Client: My target is a bacterial PemK/MazF family toxin from a type II toxin-antitoxin system, and my binder is an 82-residue minibinder.

The target sequence is: MRLHRGDIVLVPFPFTDLSSKKVRPALIISSDPQEEDIVLIFISSVIPPNISHYDYLLKLSHPNFLISGLKTTSIFKTRKILTLNRLQVVRYLGHLTLDIQSEIDERLALSMGLK

The starting design is: DEAERLIEKFIEQKNFEAIVQFPHYFLNHADLKQRKKFLKKLKKKLSKKEFKEVMKSIKKVVKEFAERRGDKNIDFEKFFKQ

In silico complex, binder last:
Amino acid sequence: MRLHRGDIVLVPFPFTDLSSKKVRPALIISSDPQEEDIVLIFISSVIPPNISHYDYLLKLSHPNFLISGLKTTSIFKTRKILTLNRLQVVRYLGHLTLDIQSEIDERLALSMGLK
Amino acid sequence: DEAERLIEKFIEQKNFEAIVQFPHYFLNHADLKQRKKFLKKLKKKLSKKEFKEVMKSIKKVVKEFAERRGDKNIDFEKFFKQ
């Protein structure tokens, strides 16, 4: 499975053993084909009443929502960063378009203290 | 549901850029009945020429998705028939 920045994938929950079948969607923010590890941020369908300025809300009504492969309105949590071995990725769901990636990149910069 | 209402909205608006993205939703979350319903709505609303162009684009999208998924059982000819 080829994995690129901007791909949306299913990954195991952190802190679960190999017997767990719980998965969650995540966005790949860094993938180097010469490295075993990839960097991701978590995606959730649980929408809080107040959305953090670190997070991005992708609405089902967004014109580029469907190519993401997500089921419903979702929040991208740029403060919930995970490193994972690429072999642990369960499934490719879809990918982001450049307009959405740009919004998330701005929030990632804030999350990492670069702005 | 919300996704079906959104599909109907895009079809009514003839928003082809959004319509051709819908295989990602269907291949992840929908069954054959929902795919056939989508096809019927496209045939009803679109002209013969528009329908042909949309189906050509959907074929390309399904092929690319199958490659990214690594699943050769995902096939455009079966997308609406199975």

How does it sit on the toxin?

Consultant: Every structure and outcome we discuss comes from a model's prediction rather than an experiment. The binder's first helix lays Glu2, Leu6 and Phe10 against target Leu60, Ser61 and Leu66. On its second helix, Gln21, Phe22, His24 and Tyr25 gather around target Leu66 and Ile67, while Gln21, Asn28 and His29 hydrogen-bond to the target's backbone. Its fourth helix brings Phe65, Arg68 and Arg69 to target Tyr92, with Arg68 also reaching target His4 and Asp7. Each mutant is made from the best design so far, the parent, and compared with it.

Client: Binder Asn28 hydrogen-bonds to the backbone of target Gly69 and Leu93 and rests against Leu93. What does Asn28→Tyr do?

Consultant: Predicted affinity is far lower, and the mutant cannot be placed reliably on the target. A bulky ring probably cannot reproduce the close backbone bonding of a small amide. Asn28 stays.

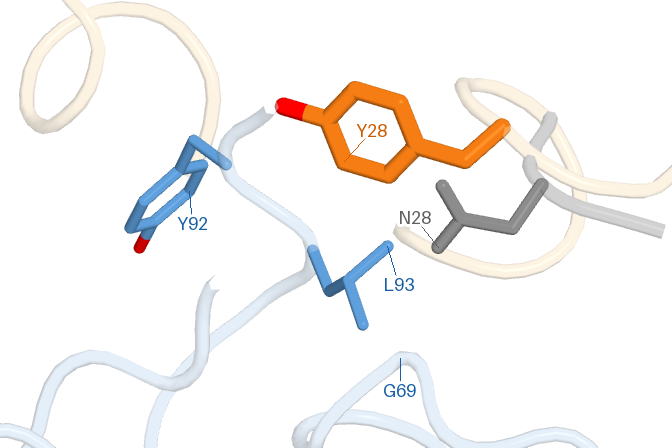
Asn28→Tyr, with the old side chain in gray, the new one in orange, and target Gly69, Tyr92 and Leu93 in blue. Throughout, dashed lines are the polar contacts of just the one model drawn; the text follows the consensus of the predictions, so the two can differ.

Client: Next door, binder His29 bonds to the backbone of target Gly69 and Lys71 and touches Leu70 and Lys71. How about His29→Asp?

Consultant: The predicted effect is strongly negative, with no trustworthy binding arrangement. Despite the nearby target lysine, aspartate seems a poor substitute, perhaps because it has no ring to pack and its side chain cannot donate a hydrogen bond.

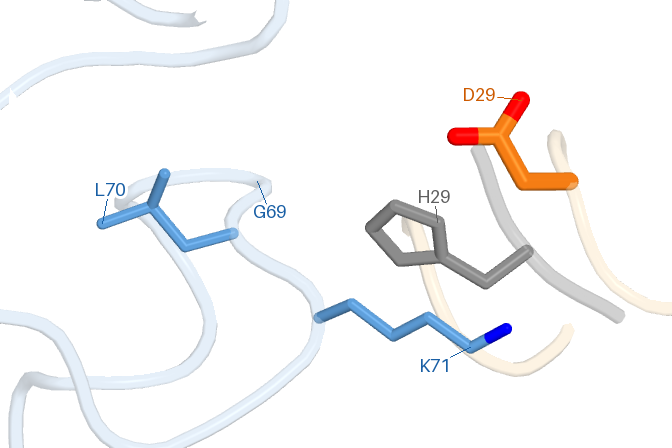
His29→Asp laid onto the parent's pose, beside target Gly69, Leu70 and Lys71.

Client: Binder Arg68 forms a salt bridge with target Asp7, hydrogen-bonds to His4 and leans on Tyr92. What happens with Arg68→Gln?

Consultant: Computed binding goes down. Glutamine still meets target Tyr92 but loses His4 and Asp7, as might be expected of a shorter, uncharged side chain. The parent keeps arginine.

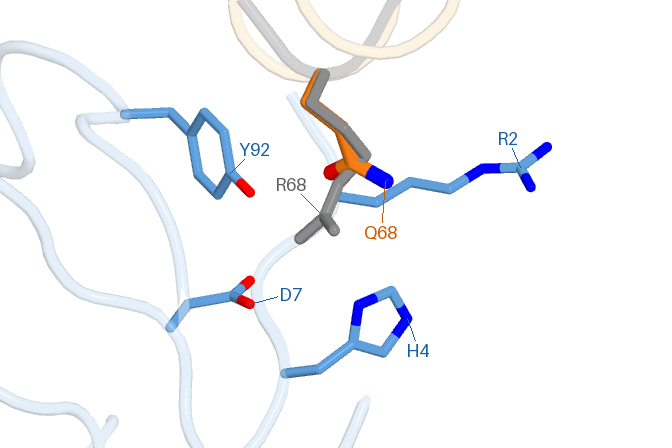
Arg68→Gln with target Arg2, His4, Asp7 and Tyr92.

Client: Binder His24 lies against target Ile67. What about His24→Ile?

Consultant: It is predicted to be neutral. Isoleucine makes the same contact, suggesting that covering target Ile67 does not require histidine's polar ring. The edit is not carried forward.

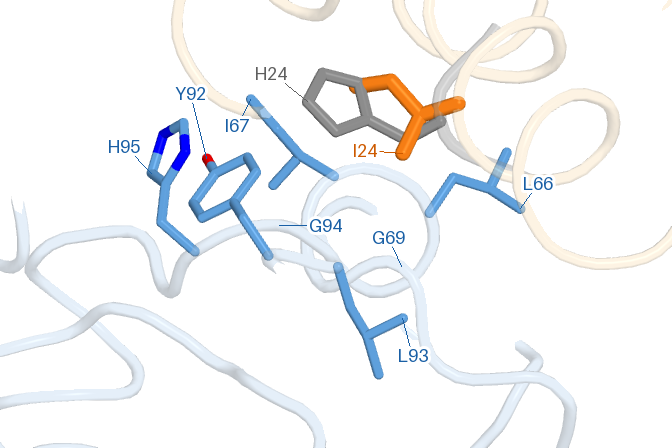
His24→Ile near target Leu66, Ile67 and Gly94.

Client: Suppose binder Arg68, with its links to target His4, Asp7 and Tyr92, becomes aromatic through Arg68→Phe?

Consultant: That is computed to be highly unfavorable, and no dependable pose emerges. Phenylalanine can supply neither the salt bridge nor the side-chain hydrogen bond, which likely contributes.

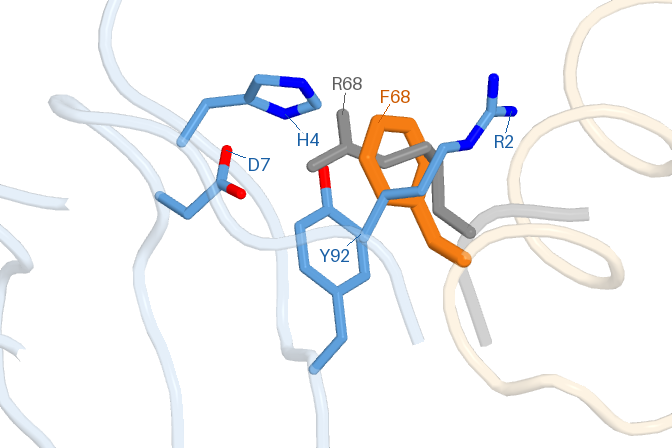
Arg68→Phe alongside target His4, Asp7 and Tyr92.

Client: Binder Tyr25 contacts target Leu66 and Lys71. How does Tyr25→Trp fare?

Consultant: Predicted affinity is about the same. Tryptophan keeps those contacts and adds a hydrogen bond to the backbone of target Lys71, but an extra bond need not bring a net gain. Tyr25 remains.

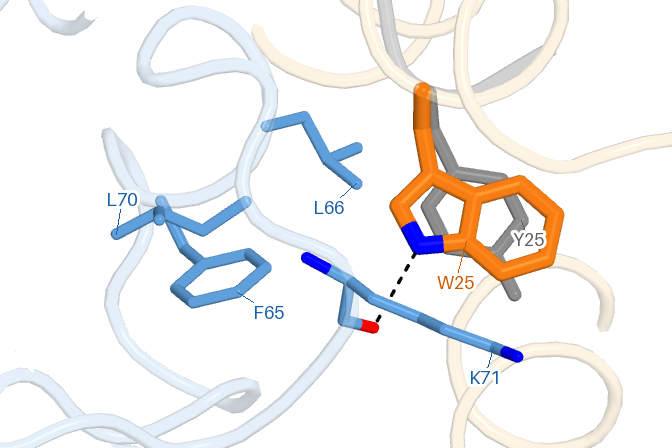
Tyr25→Trp with target Phe65, Leu66, Leu70 and Lys71.

Client: On the fourth helix, binder Phe65 sits against target Tyr92. What does Phe65→Ile do?

Consultant: Computed binding goes up, and this mutant becomes the parent. Isoleucine only grazes target Tyr92, but binder Arg69 now packs against that residue. Meanwhile binder Leu6 loses target Ser61, and binder Tyr25 loses target Lys71. The benefit may be indirect, with the smaller side chain making room for Arg69.

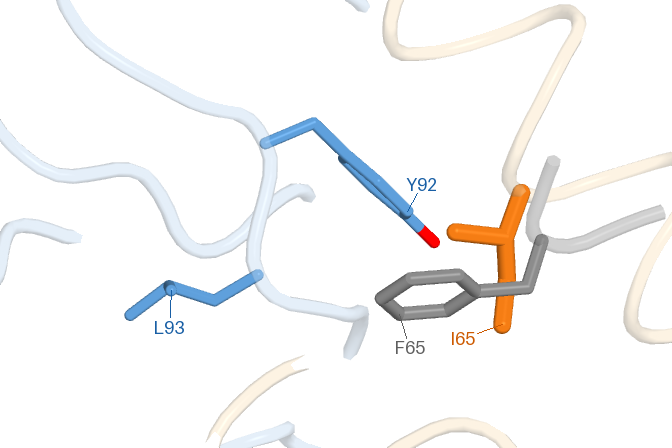
Binder Phe65→Ile beside target Tyr92 and Leu93.

Client: In this parent, binder Arg68 still engages target His4, Asp7 and Tyr92. And Arg68→Lys?

Consultant: The edit is predicted to be strongly deleterious. Lysine keeps all those contacts and even bonds to the backbone of target Arg2, so the local contacts don't explain it. Farther away, binder Tyr25 regains target Lys71, while binder Gln21 loses the backbone bonds it makes in the parent to target Pro63, Leu66 and Ile67. Arginine's particular shape may help seat the whole binder.

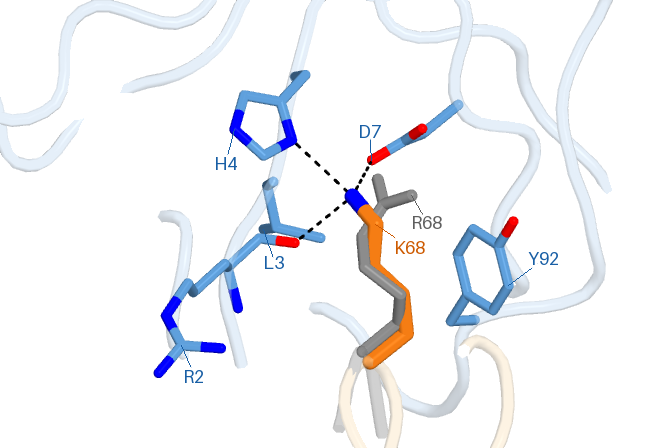
Arg68→Lys among target Arg2, His4, Asp7 and Tyr92.

Client: Binder His29 now bonds to the backbone of target Gly69 and touches Leu70 and Lys71. What comes of His29→Ser?

Consultant: Predicted affinity is much lower. Serine retains only target Lys71, and binder Gln21 again loses its backbone bonds. Like aspartate, serine is probably too short to fill histidine's place along this loop.

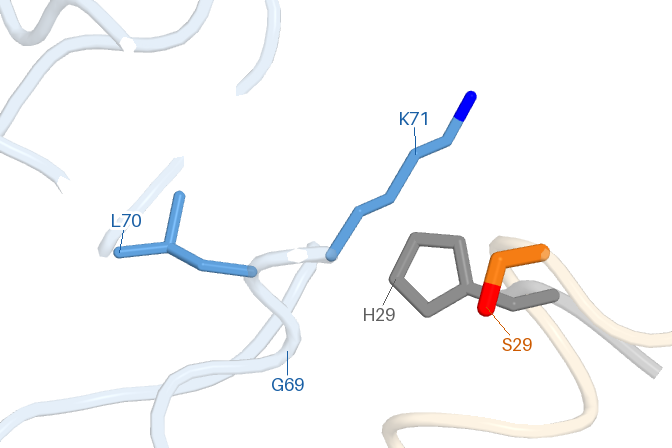
His29→Ser with target Gly69, Leu70 and Lys71.

Client: Binder Gln21 bonds to the backbone of target Pro63, Leu66 and Ile67, and also packs against Leu66 and Ile67. What about Gln21→Arg?

Consultant: Computed binding goes down sharply. Arginine touches target Ile67 but makes none of those bonds, although binder Tyr25 recovers target Lys71. Glutamine's amide can both donate and accept hydrogen bonds, and it seems to fit this backbone in a way the longer, charged arginine does not.

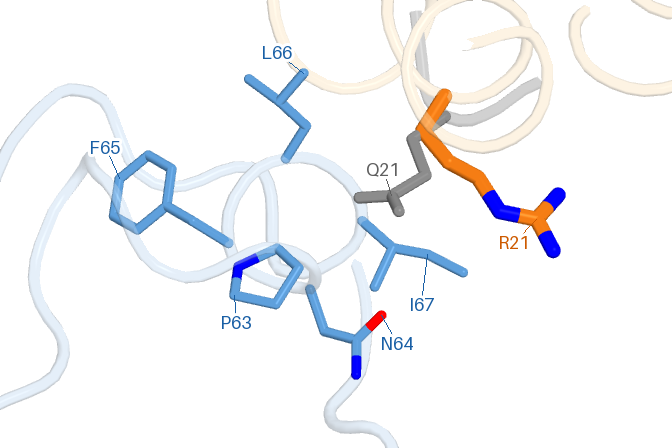
Gln21→Arg by target Pro63, Asn64, Leu66 and Ile67.

Client: Back at binder His24, which rests on target Ile67, what does His24→Tyr give?

Consultant: The predicted effect is positive, so Tyr24 joins Ile65 in the parent. Tyrosine keeps target Ile67 and extends to Gly94 on a strand, a contact neither histidine nor isoleucine makes. That reach plausibly outweighs the losses elsewhere: binder Gln21 gives up its bonds to target Pro63 and Leu66, and binder Tyr25 leaves Leu66.

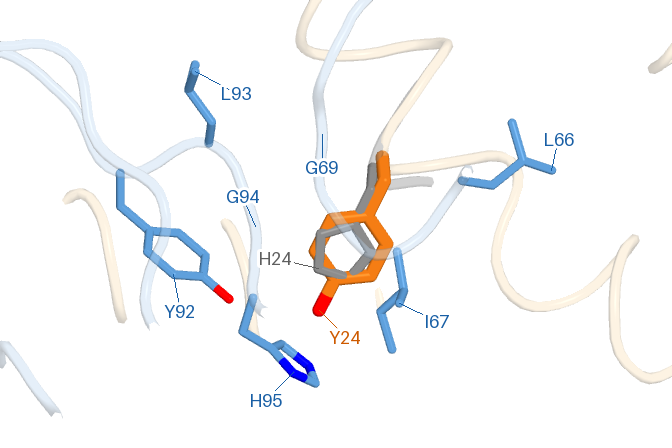
His24→Tyr near target Ile67, Leu93, Gly94 and His95.

Client: Binder Ala18, on the second helix, just brushes target Leu66. How does Ala18→Ile do?

Consultant: It is computed to be unfavorable. Isoleucine reaches target Pro63, and binder Asn28 gains a backbone bond to target Gly69, but binder Phe10 loses target Leu66. The added bulk may disturb packing that is worth more than the new contacts. Ala18 stays.

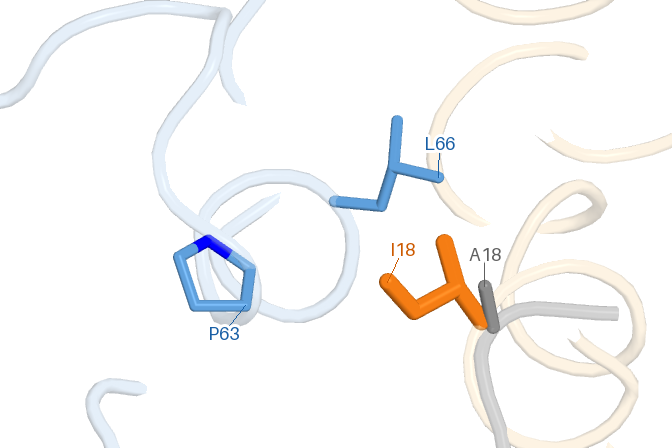
Ala18→Ile beside target Pro63 and Leu66.

Client: Binder Phe10 meets target Leu66 from the first helix. What happens with Phe10→Tyr?

Consultant: Predicted affinity is higher, and the edit is carried forward. The ring still lies on target Leu66, with no hydrogen bond to the target evident for its hydroxyl. Elsewhere, binder Ala3 now touches target Leu60, and binder Gln21 regains its backbone bonds to target Pro63 and Leu66. A subtle reseating of the binder could account for the gain.

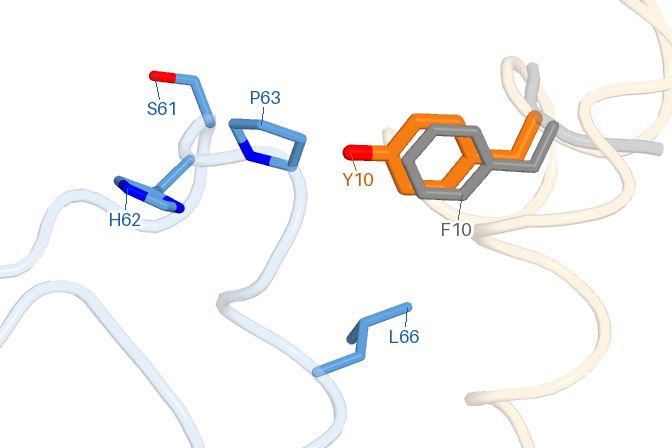
Phe10→Tyr with target Ser61, His62, Pro63 and Leu66.

Client: Binder Glu67, on the fourth helix, has no lasting contact with the target. What about Glu67→Asp?

Consultant: Computed binding is essentially unchanged. Aspartate keeps the charge and likewise stays off the target, so the parent stands.

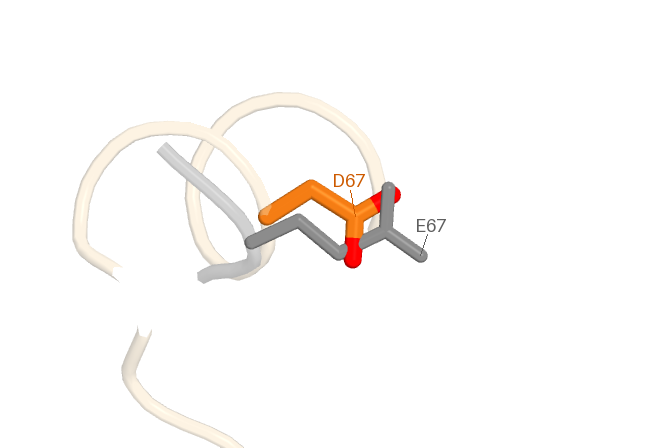
Glu67→Asp, with no target residue close enough to draw.

Client: Binder Met55, on the same helix, also makes no consistent target contact. And Met55→Leu?

Consultant: The predicted effect is neutral, probably because one hydrophobic residue replaces another away from the interface. Met55 is retained.

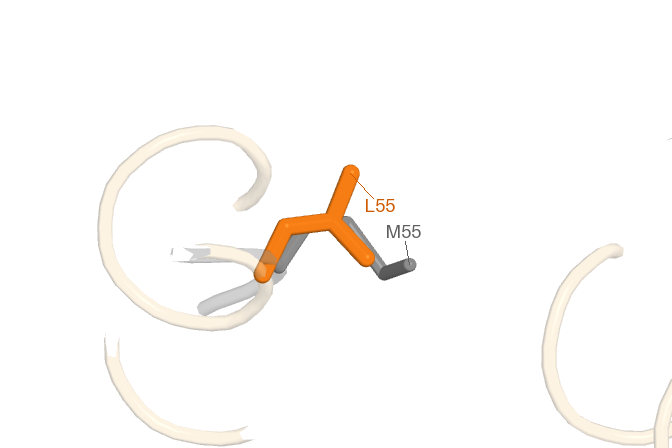
Met55→Leu, with no target residue near enough to show.

Client: Binder Gln21 is once more bonded to the backbone of target Pro63, Leu66 and Ile67. What does Gln21→Met do?

Consultant: It is predicted to be deleterious. Methionine keeps only the packing against target Ile67, while binder Tyr24 picks up target Leu66. Since methionine is close to glutamine in size, the missing amide is the likely cause, consistent with the arginine mutant.

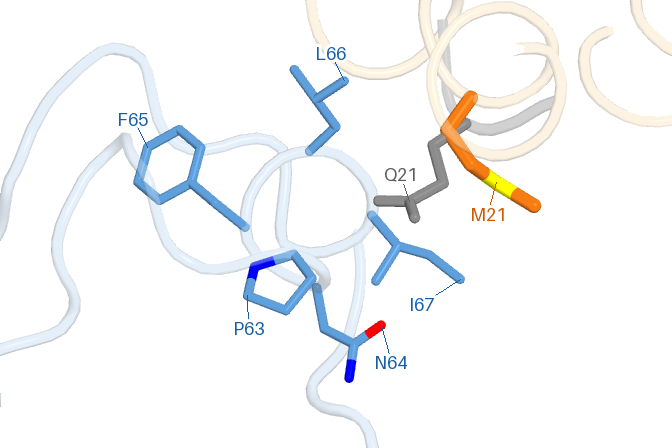
Gln21→Met near target Pro63, Leu66 and Ile67.

Client: Binder Arg68 now bonds to the backbone of target Arg2 as well as engaging His4, Asp7 and Tyr92. How does Arg68→Phe fare in this parent?

Consultant: Predicted affinity is again far lower. This time there is a pose to inspect: the ring lies against target Arg2 and Tyr92, and the residue's backbone bonds to that of Arg2, but the links to His4 and Asp7 vanish. Binder Asn28 gains a bond to target Gly69, while binder Gln21 loses those to target Pro63 and Leu66. Packing apparently cannot replace arginine's polar network.

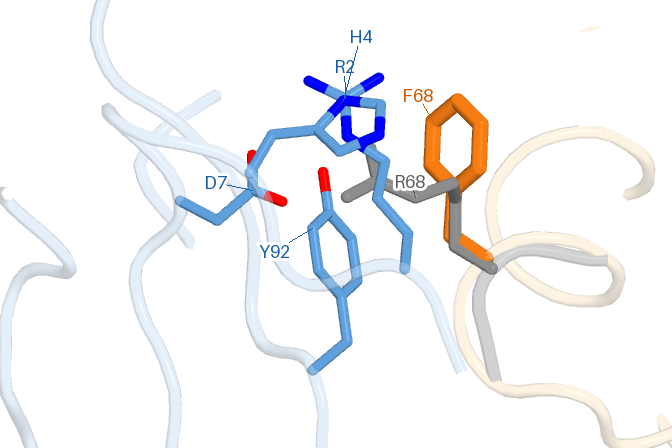
Arg68→Phe with target Arg2, His4, Asp7 and Tyr92.

Client: Binder Glu8, on the first helix, has no regular partner on the target. What about Glu8→Phe?

Consultant: Computed binding holds level. The ring finds no partner either, so the added hydrophobic surface seems to go unused. Glu8 stays.

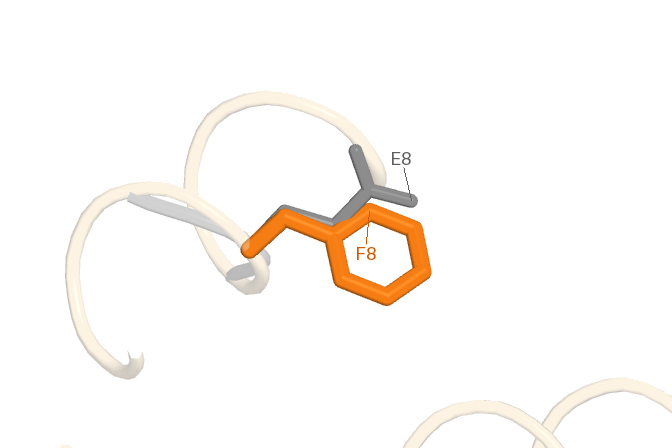
Glu8→Phe, with no target residue within drawing distance.

Client: Binder Ala3 touches target Leu60. What does Ala3→Pro do?

Consultant: That is predicted to be neutral, and the parent is unchanged. Proline preserves the contact with target Leu60. It often disrupts helices, but is probably tolerated here because it falls in the first turn.

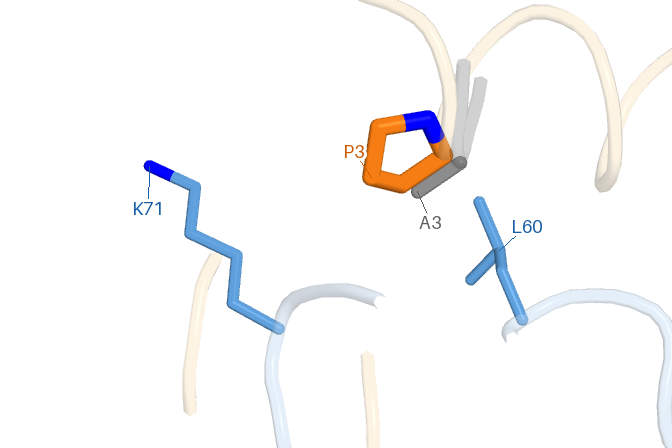
Ala3→Pro with target Leu60 and Lys71.

Client: Which design comes out best overall?

Consultant: The one carrying Phe10→Tyr/His24→Tyr/Phe65→Ile. Its predicted affinity is far higher than the starting design's, and its interface is modelled with confidence.

Its sequence is: DEAERLIEKYIEQKNFEAIVQFPYYFLNHADLKQRKKFLKKLKKKLSKKEFKEVMKSIKKVVKEIAERRGDKNIDFEKFFKQ

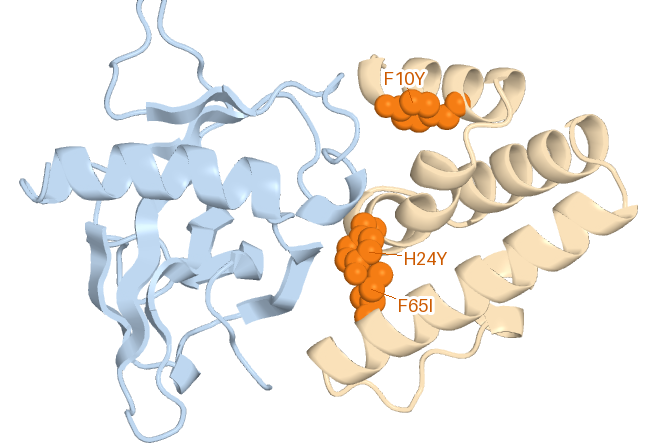
The whole final complex, with the target in pale blue, the binder in pale orange and the side chains that differ from the start as orange spheres.

Client: So what does this target want from a binder?

Consultant: The predictions favor closely fitted polar side chains along the target's backbone. That means binder Gln21 for target Pro63, Leu66 and Ile67, binder Asn28 for target Leu93, and binder His29 for the target loop from Gly69 to Lys71. They also favor arginine specifically at binder position 68, facing target His4, Asp7 and Tyr92, where positive charge alone is not enough.

Around those anchors, they favor tyrosine at binder position 10 against target Leu66, and tyrosine at 24 spanning target Ile67 and Gly94. Less bulk is preferred at binder positions 18 and 65, with alanine over isoleucine at the former and isoleucine over phenylalanine at the latter. The edits away from the interface leave predicted binding about where it is. Avoid replacing the polar anchors, even conservatively, and judge any new contact by what it costs across the rest of the interface.